# A nanobody against a Thermosphaera aggregans Hsp20 protein

An isoleucine lies at the heart of this site, offering a binder both a hydrophobic side chain and backbone hydrogen bonds. It belongs to a strand of the target, an Hsp20/alpha crystallin family protein from Thermosphaera aggregans. Every structure and binding effect described here is computed rather than measured.

Target sequence: MSFHDVFDRIRKRMRDLMEEFEAEIEEELTQTYSGVIQPLYTVTEYPDRYEVVLDLPYGDLNALSVKISDSTLKIECDLVKEIKFEKWSIHRNVSFKRYKVELKIPFDADISGAVITRDPKKHFIKVVFPKKK

Starting nanobody: QVQLVESGGGLVQAGGSLRLSCAASESLSDNSVVGWFRQAPGPEREFVATISWGGGYPYYRNSVKGRFTISRDNAKNTVYLQMNNMKPEDTAVYYCAAGGFLASDNVSFYDYWGQGTQVTVSS

This is the structural model for those sequences.
């Protein structure tokens, strides 16, 4: 799968999210749109480690924030430019400014061995946790 | 403030070996990562290898796996890079670097840097 086509996937994912929230959330989301989207990610468990891969198309990987608090991995990444939807509706003047995700770290992951790698060309990052011995 | 001092650089012929040392001025926390970057003529420092101080987990650039071995001696506050089967492309200034818990090939994750030691591999 080519990550270079992920921009169009973001637009499709945002459409699906808006449709999913349409009936139940429209009244609860009347105030402010924050410009934050959740990145597509995959968590894979191996016998000796966990791998988390995040798709961050148009993310500024030089301004990536990675923190761990309360056994939670927190990743934030500003977009290099604001992404606006072309679709319109009465309440749709929506733009996205950054990615944010919070993931629970498995109890047997050894944080002291955590490694982050990035592929700026394909716009993804990988975070690897070895398992505790 | 942690100070890092590299040693062990020099001239070696292709196929030869060198061992670099990086001594830290004070005890590192178990949540530290220490390692090596290198800079050939050009704009960027290139990741070589790191090791987690507490866990001893090594992390290598793919092109050096199997040739380079990183290790640490906690009692001496020292990290070593054993470089075997060296190639002319390994010629660079090698910098020791230290940062927080997260090992990364990105220089921005490392807060402390040594002054560098020259390694030259002749063909």
């Amino acid at each position: 799968m080519s990550f270079h086509d992920v921009f169009d996937r973001i637009r499709k994912r945002m459409r699906d999210l808006m449709e999913e929230f349409e009936a139940e959330i429209e009244e609860e989301l009347t105030q402010t749109y924050s410009g934050v989207i959740q990145p597509l990610y995959t968590v894979t468990e191996y016998p000796d480690r966990y791998e988390v891969v995040l798709d961050l198309p148009y993310g500024d990987l030089n301004a990536l924030s990675v923190k761990i608090s309360d056994s939670t991995l927190k990743i934030e990444c500003d977009l290099v430019k604001e992404i606006k939807f072309e679709k319109w509706s009465i309440h749709r003047n929506v733009s996205f400014k950054r990615y944010k995700v919070e993931l629970k770290i498995p109890f047997d992951a050894d944080i002291s061995g955590a490694v982050i790698t990035r592929d700026p060309k394909k716009h993804f990052i990988k975070v690897v946790f070895p398992k505790k011995k | 403030q942690v100070q890092l001092v590299e040693s062990g650089g020099g001239l070696v012929q292709a196929g030869g070996s060198l061992r670099l040392s990086c001594a830290a001025s004070e005890s590192l926390s178990d949540n530290s990562v220490v390692g090596w970057f290198r800079q050939a003529p050009g704009p960027e420092r290139e990741f070589v290898a790191t090791i987690s101080w507490g866990g001893g987990y090594p992390y290598y650039r793919n092109s050096v796996k199997g040739r380079f071995t990183i290790s640490r001696d906690n009692a001496k506050n020292t990290v070593y890079l054993q470089m075997n089967n060296m190639k002319p492309e390994d010629t660079a200034v090698y910098y020791c670097a230290a940062g927080g818990f997260l090992a990364s090939d990105n220089v921005s994750f490392y807060d402390y840097w040594g002054q560098g030691t020259q390694v030259t591999v002749s063909s």

Numbering runs sequentially along each chain, without an antibody scheme. In the starting model, the nanobody's CDR3 loop lies along that isoleucine, target I116, while CDR2 reaches the loop just before it. Each variant is compared with the parent sequence, meaning the best design up to that point.

## CDR2 and the neighbouring CDR3 residues

What does G55Y do in CDR2?

Prediction: It is expected to hurt. Binder G55 only grazes target S112, and with tyrosine there the nanobody cannot be placed reliably. The loop may need glycine's small size or its unusual backbone freedom.

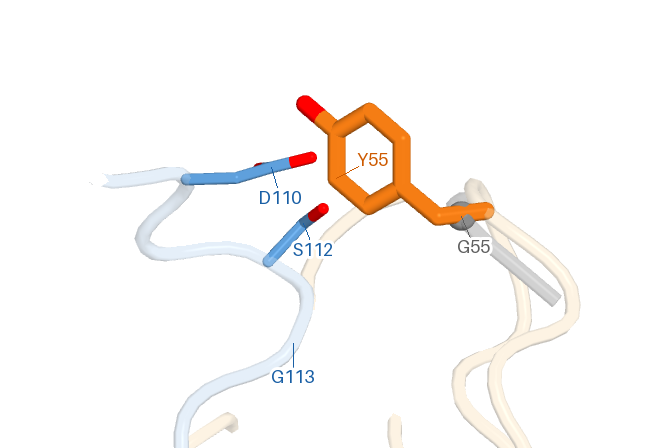
G55Y laid onto the parent's pose, with the old residue in gray, the new side chain in orange and target D110, S112 and G113 in blue. Throughout, dashed lines are the polar contacts of just the one model drawn; the text counts only contacts that most of the models share.

How does Y59R+F101W, spanning CDR2 and CDR3, fare?

Prediction: The pair is expected to hurt. Binder Y59 rests on target V115 and T117, and binder F101 on target I68, I111 and A114. The variant has no dependable binding geometry. Either a new charge or a larger ring could disturb this largely nonpolar packing, and their effects cannot be separated.

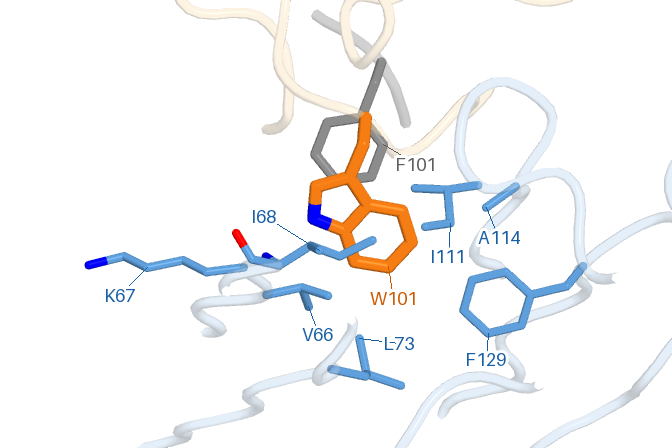
F101W with target residues including I68, I111 and A114.

What follows from Y57I+L102V?

Prediction: These replacements are expected to hurt. In CDR2, Y57 hydrogen-bonds to target D110 and lies against it and target S112, G113 and P130. In CDR3, L102 nestles against target V66, A114, V115 and I116. Both new side chains are shorter and branch near the backbone, so they may fit poorly, but no trustworthy complex emerges to show it.

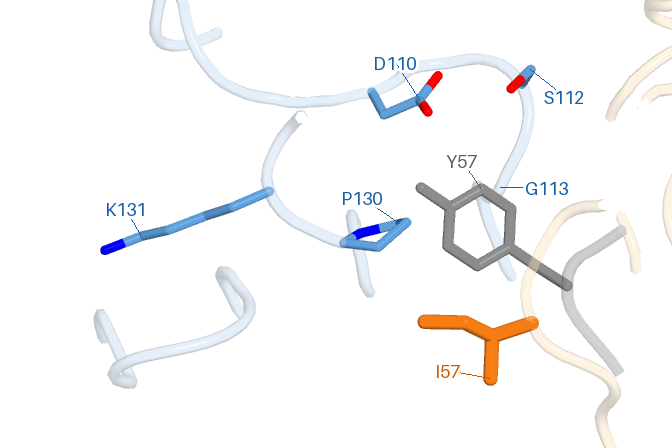
Y57I overlaid on the parent's pose, near target D110, S112, G113 and P130.

What about Y57E alone?

Prediction: Glutamate here is expected to hurt. It removes the ring that covers the target loop and would bring a negative charge near target D110. Lost packing and repulsion are both plausible causes, although the variant's position on the target is uncertain.

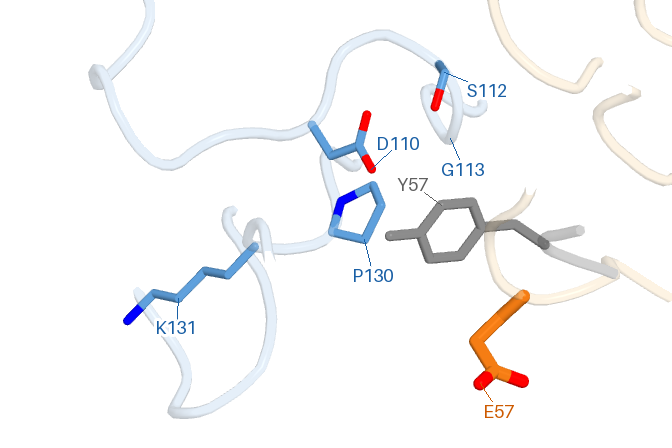
Y57E on the parent's pose, beside target D110, S112, G113 and P130.

## The hydrophobic patch and its surroundings

What happens with F101Y+L102G in CDR3?

Prediction: The pair is expected to make little difference, and it is not kept. Binder Y101 still meets target I68 but exchanges target I111 and A114 for K67. Binder G102 merely brushes target A114 and I116, while binder F109 gains a contact with target L64. This redistributed packing may offset the missing leucine.

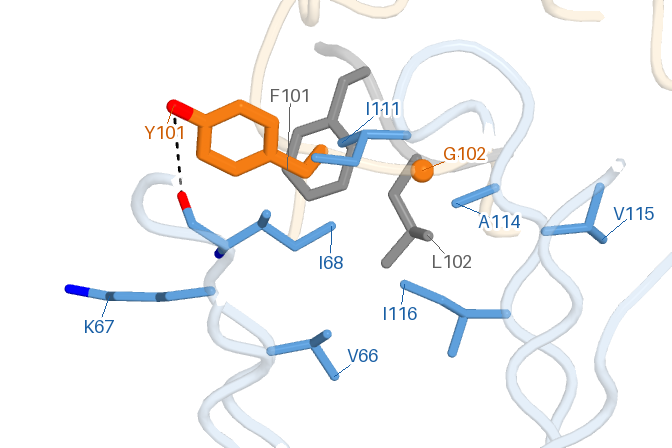
F101Y+L102G with target residues including K67, I68, A114 and I116.

And L102S by itself?

Prediction: Serine is expected to hurt. A small polar group replaces the leucine on the hydrophobic patch around target V66 and I116, and the model finds no convincing arrangement. Since glycine is tolerated alongside F101Y, lost bulk may not be the whole explanation; burying an unpaired hydroxyl could also cost something.

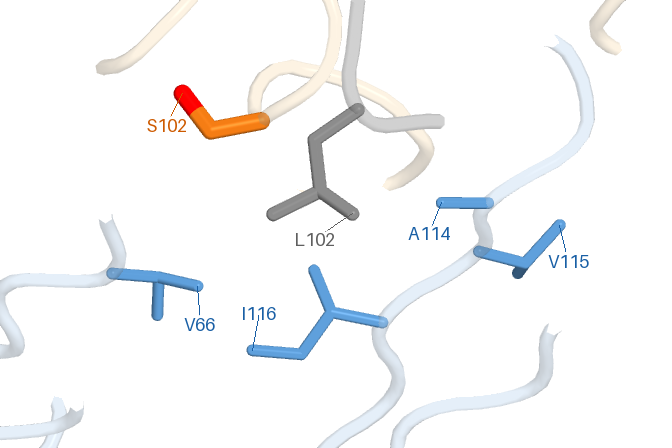
L102S set on the parent's pose, facing target V66, A114, V115 and I116.

Where does Y59V+F109L lead?

Prediction: Together they are expected to hurt. Binder Y59 covers target V115 and T117, and F109 in CDR3 leans on target I116. With both rings gone, the docking is unresolved. Smaller aliphatic side chains may fall short of the strand, though neither replacement is tested alone.

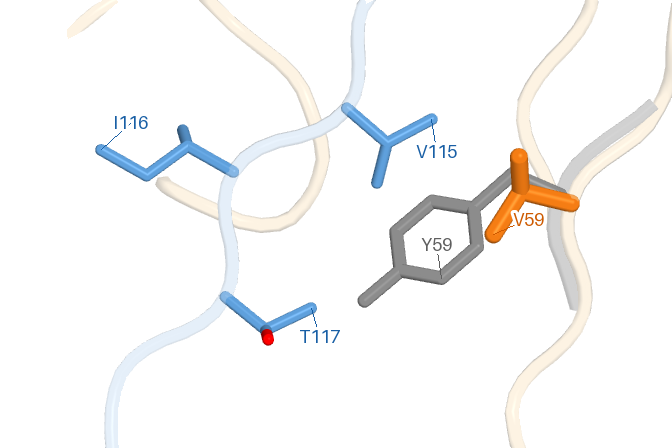
Y59V overlaid on the parent's pose, next to target V115, I116 and T117.

## The target loop and the strand backbone

What is the effect of G55E?

Prediction: This replacement is expected to hurt. Glycine's faint contact with target S112 gives way to a complex too uncertain to interpret. Target D110 might repel glutamate, but uncharged tyrosine also does poorly here, which suggests a constraint on space or loop shape.

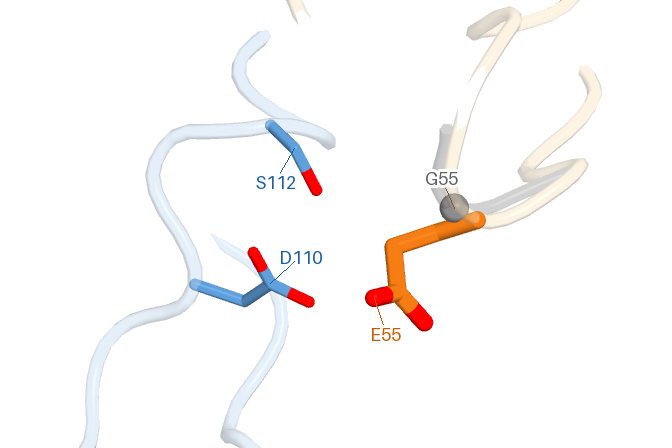
G55E on the parent's pose, near target D110 and S112.

What does S104A do in CDR3?

Prediction: Alanine is expected to hurt. Binder S104 hydrogen-bonds to the backbone of target I116, and the variant has no well-defined placement. Alanine is serine without the hydroxyl, so that bond probably helps hold CDR3 against the strand.

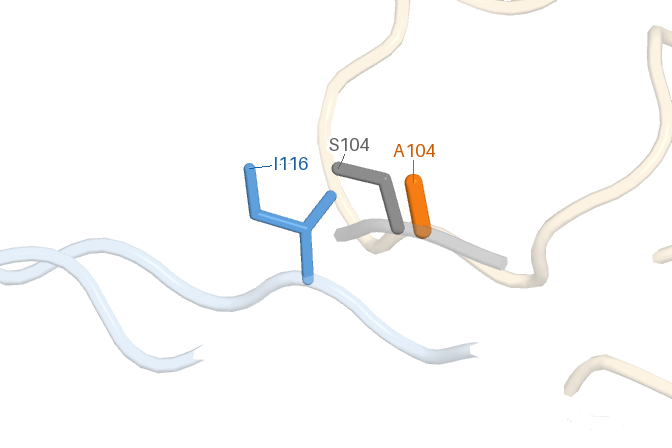
S104A laid onto the parent's pose, beside target I116.

How does G55T+L102V compare?

Prediction: The combination is expected to hurt. Threonine replaces the flexible glycine near target S112, and valine shortens the side chain reaching target V66 and I116. No reliable contacts can be read from the variant. The other replacements at binder position 55 suggest that threonine could suffice, leaving valine's share unknown.

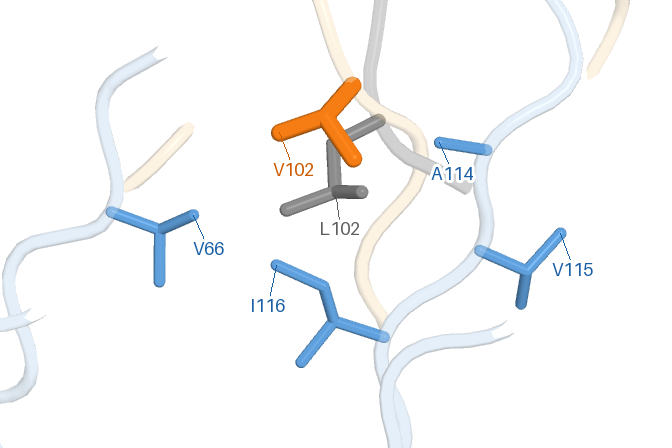
L102V with target V66, A114, V115 and I116.

What comes of Y57F+L102Q?

Prediction: This variant is expected to hurt binding. Phenylalanine lacks the hydroxyl that binder Y57 offers target D110, while glutamine puts a polar amide where binder L102 meets hydrophobic residues. Either could matter, and the modelled complex is too doubtful to decide between them.

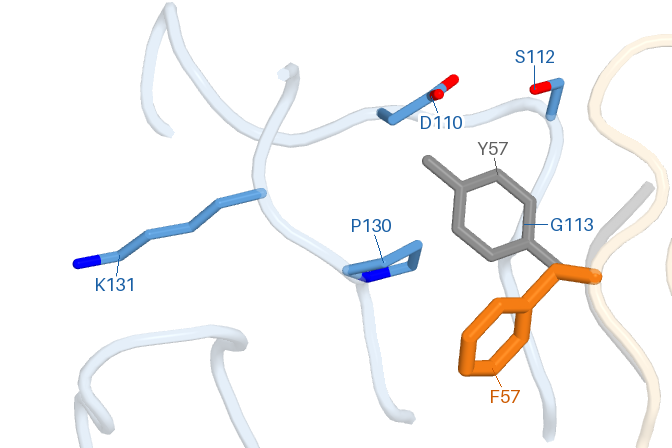
Y57F on the parent's pose, with target D110, S112, G113 and P130.

What about D30E+S104H, in CDR1 and CDR3?

Prediction: The two are expected to hurt. Binder D30 hardly reaches target S112, whereas binder S104 bonds to the backbone of target I116. The variant settles into no credible position. A bulky histidine may be unable to reproduce serine's bond, but a contribution from D30E cannot be excluded.

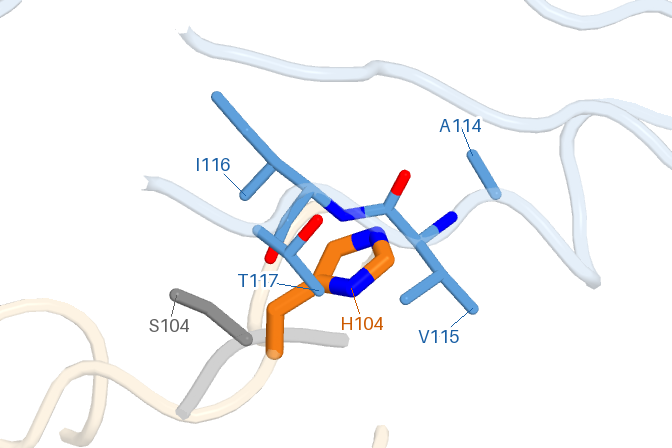
S104H overlaid on the parent's pose, along target A114, V115, I116 and T117.

## Around target R118

What does N106T change in CDR3?

Prediction: It is expected to leave binding about the same, so the parent sequence stays. Binder N106 rests against target R118, and threonine keeps that contact while adding a hydrogen bond. The new bond may do little more than replace one with water.

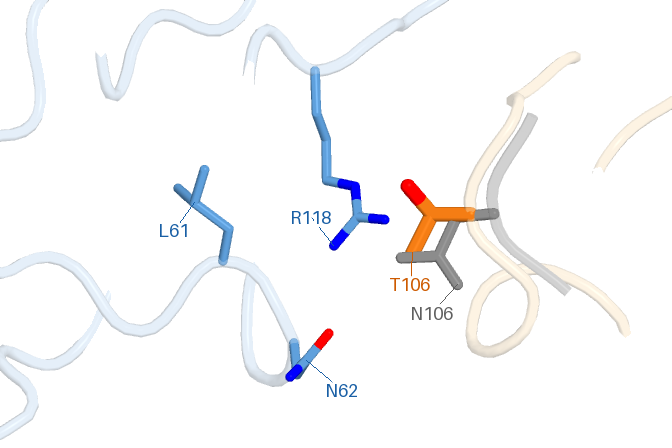
N106T with target L61, N62 and R118.

What does N106D change at the same position?

Prediction: Aspartate is expected to help greatly, and this variant becomes the parent sequence. Simple packing against target R118 turns into a salt bridge. Binder S108 also gains a hydrogen bond to that arginine, while binder L102 loses contact with target V115. Aspartate is nearly asparagine's shape, and neutral threonine brings no gain, so complementary charge is the likely reason.

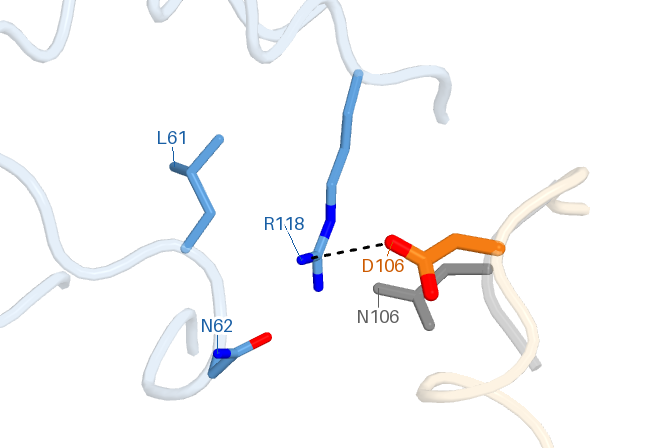
N106D with target L61, N62 and R118.

## The middle of CDR3 and the CDR2 contact

How does F101E+A103M fare on the parent sequence carrying N106D?

Prediction: The pair is expected to help, and both replacements are carried forward. In this parent, binder F101 lies against target K67, I68 and A114; glutamate instead hydrogen-bonds to the backbone of target I68. Binder M103 keeps alanine's backbone bonds to target A114 and I116 and its contact with target V115, and also reaches target G113. Binder L102 now touches target I68 as well. A carboxylate suits a free backbone NH, and methionine can spread over more surface, but neither replacement can be credited alone.

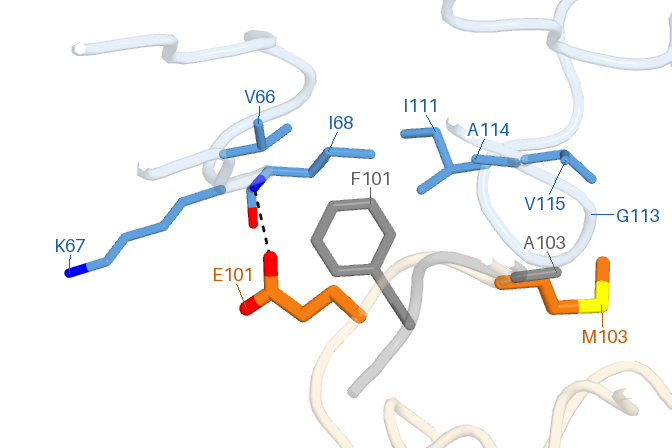
F101E+A103M with target residues including K67, I68, G113, A114 and V115.

What happens with Y57F+D105E?

Prediction: These replacements are expected to hurt, and neither is kept. Binder F57 preserves the ring's packing on target D110, S112, G113 and P130 but loses the hydrogen bond to D110. In CDR3, D105 sits against target T117, whereas the longer glutamate only skims target I116. Either loss could account for the result.

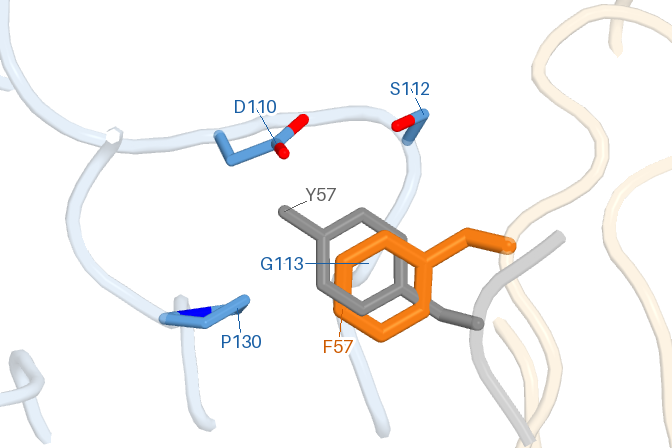
Y57F with target D110, S112, G113 and P130.

## The whole interface

The best design overall is F101E+A103M+N106D. It is predicted to be far better than the starting nanobody, with moderate confidence in its modelled interface.

Final nanobody: QVQLVESGGGLVQAGGSLRLSCAASESLSDNSVVGWFRQAPGPEREFVATISWGGGYPYYRNSVKGRFTISRDNAKNTVYLQMNNMKPEDTAVYYCAAGGELMSDDVSFYDYWGQGTQVTVSS

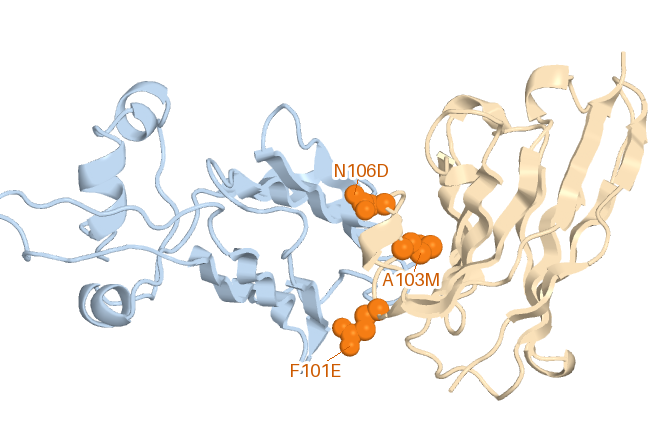
The final complex, with the target in pale blue, the binder in pale orange and the side chains that differ from the start as orange spheres.

The predictions favor a CDR3 that pairs its backbone with target A114 and I116 through binder position 103, supported by a small hydroxyl at S104. The clearest gain comes from aspartate at binder position 106, which joins binder S108 in engaging target R118. Binder E101 and M103 are favored as a pair, while binder L102 and F109 cover the hydrophobic surface around target V66 and I116. In CDR2, the favored design keeps glycine at 55, tyrosine at 57 to cover the target loop and bond to target D110, and tyrosine at 59 over target V115 and T117.

On the binder, the predictions argue against larger residues at 55, glutamate at 57, serine at 102 and loss of the hydroxyl at 104. Replacing Y59, shrinking F109, lengthening D105 or placing tryptophan at 101 also looks unpromising, though that evidence comes only from paired replacements.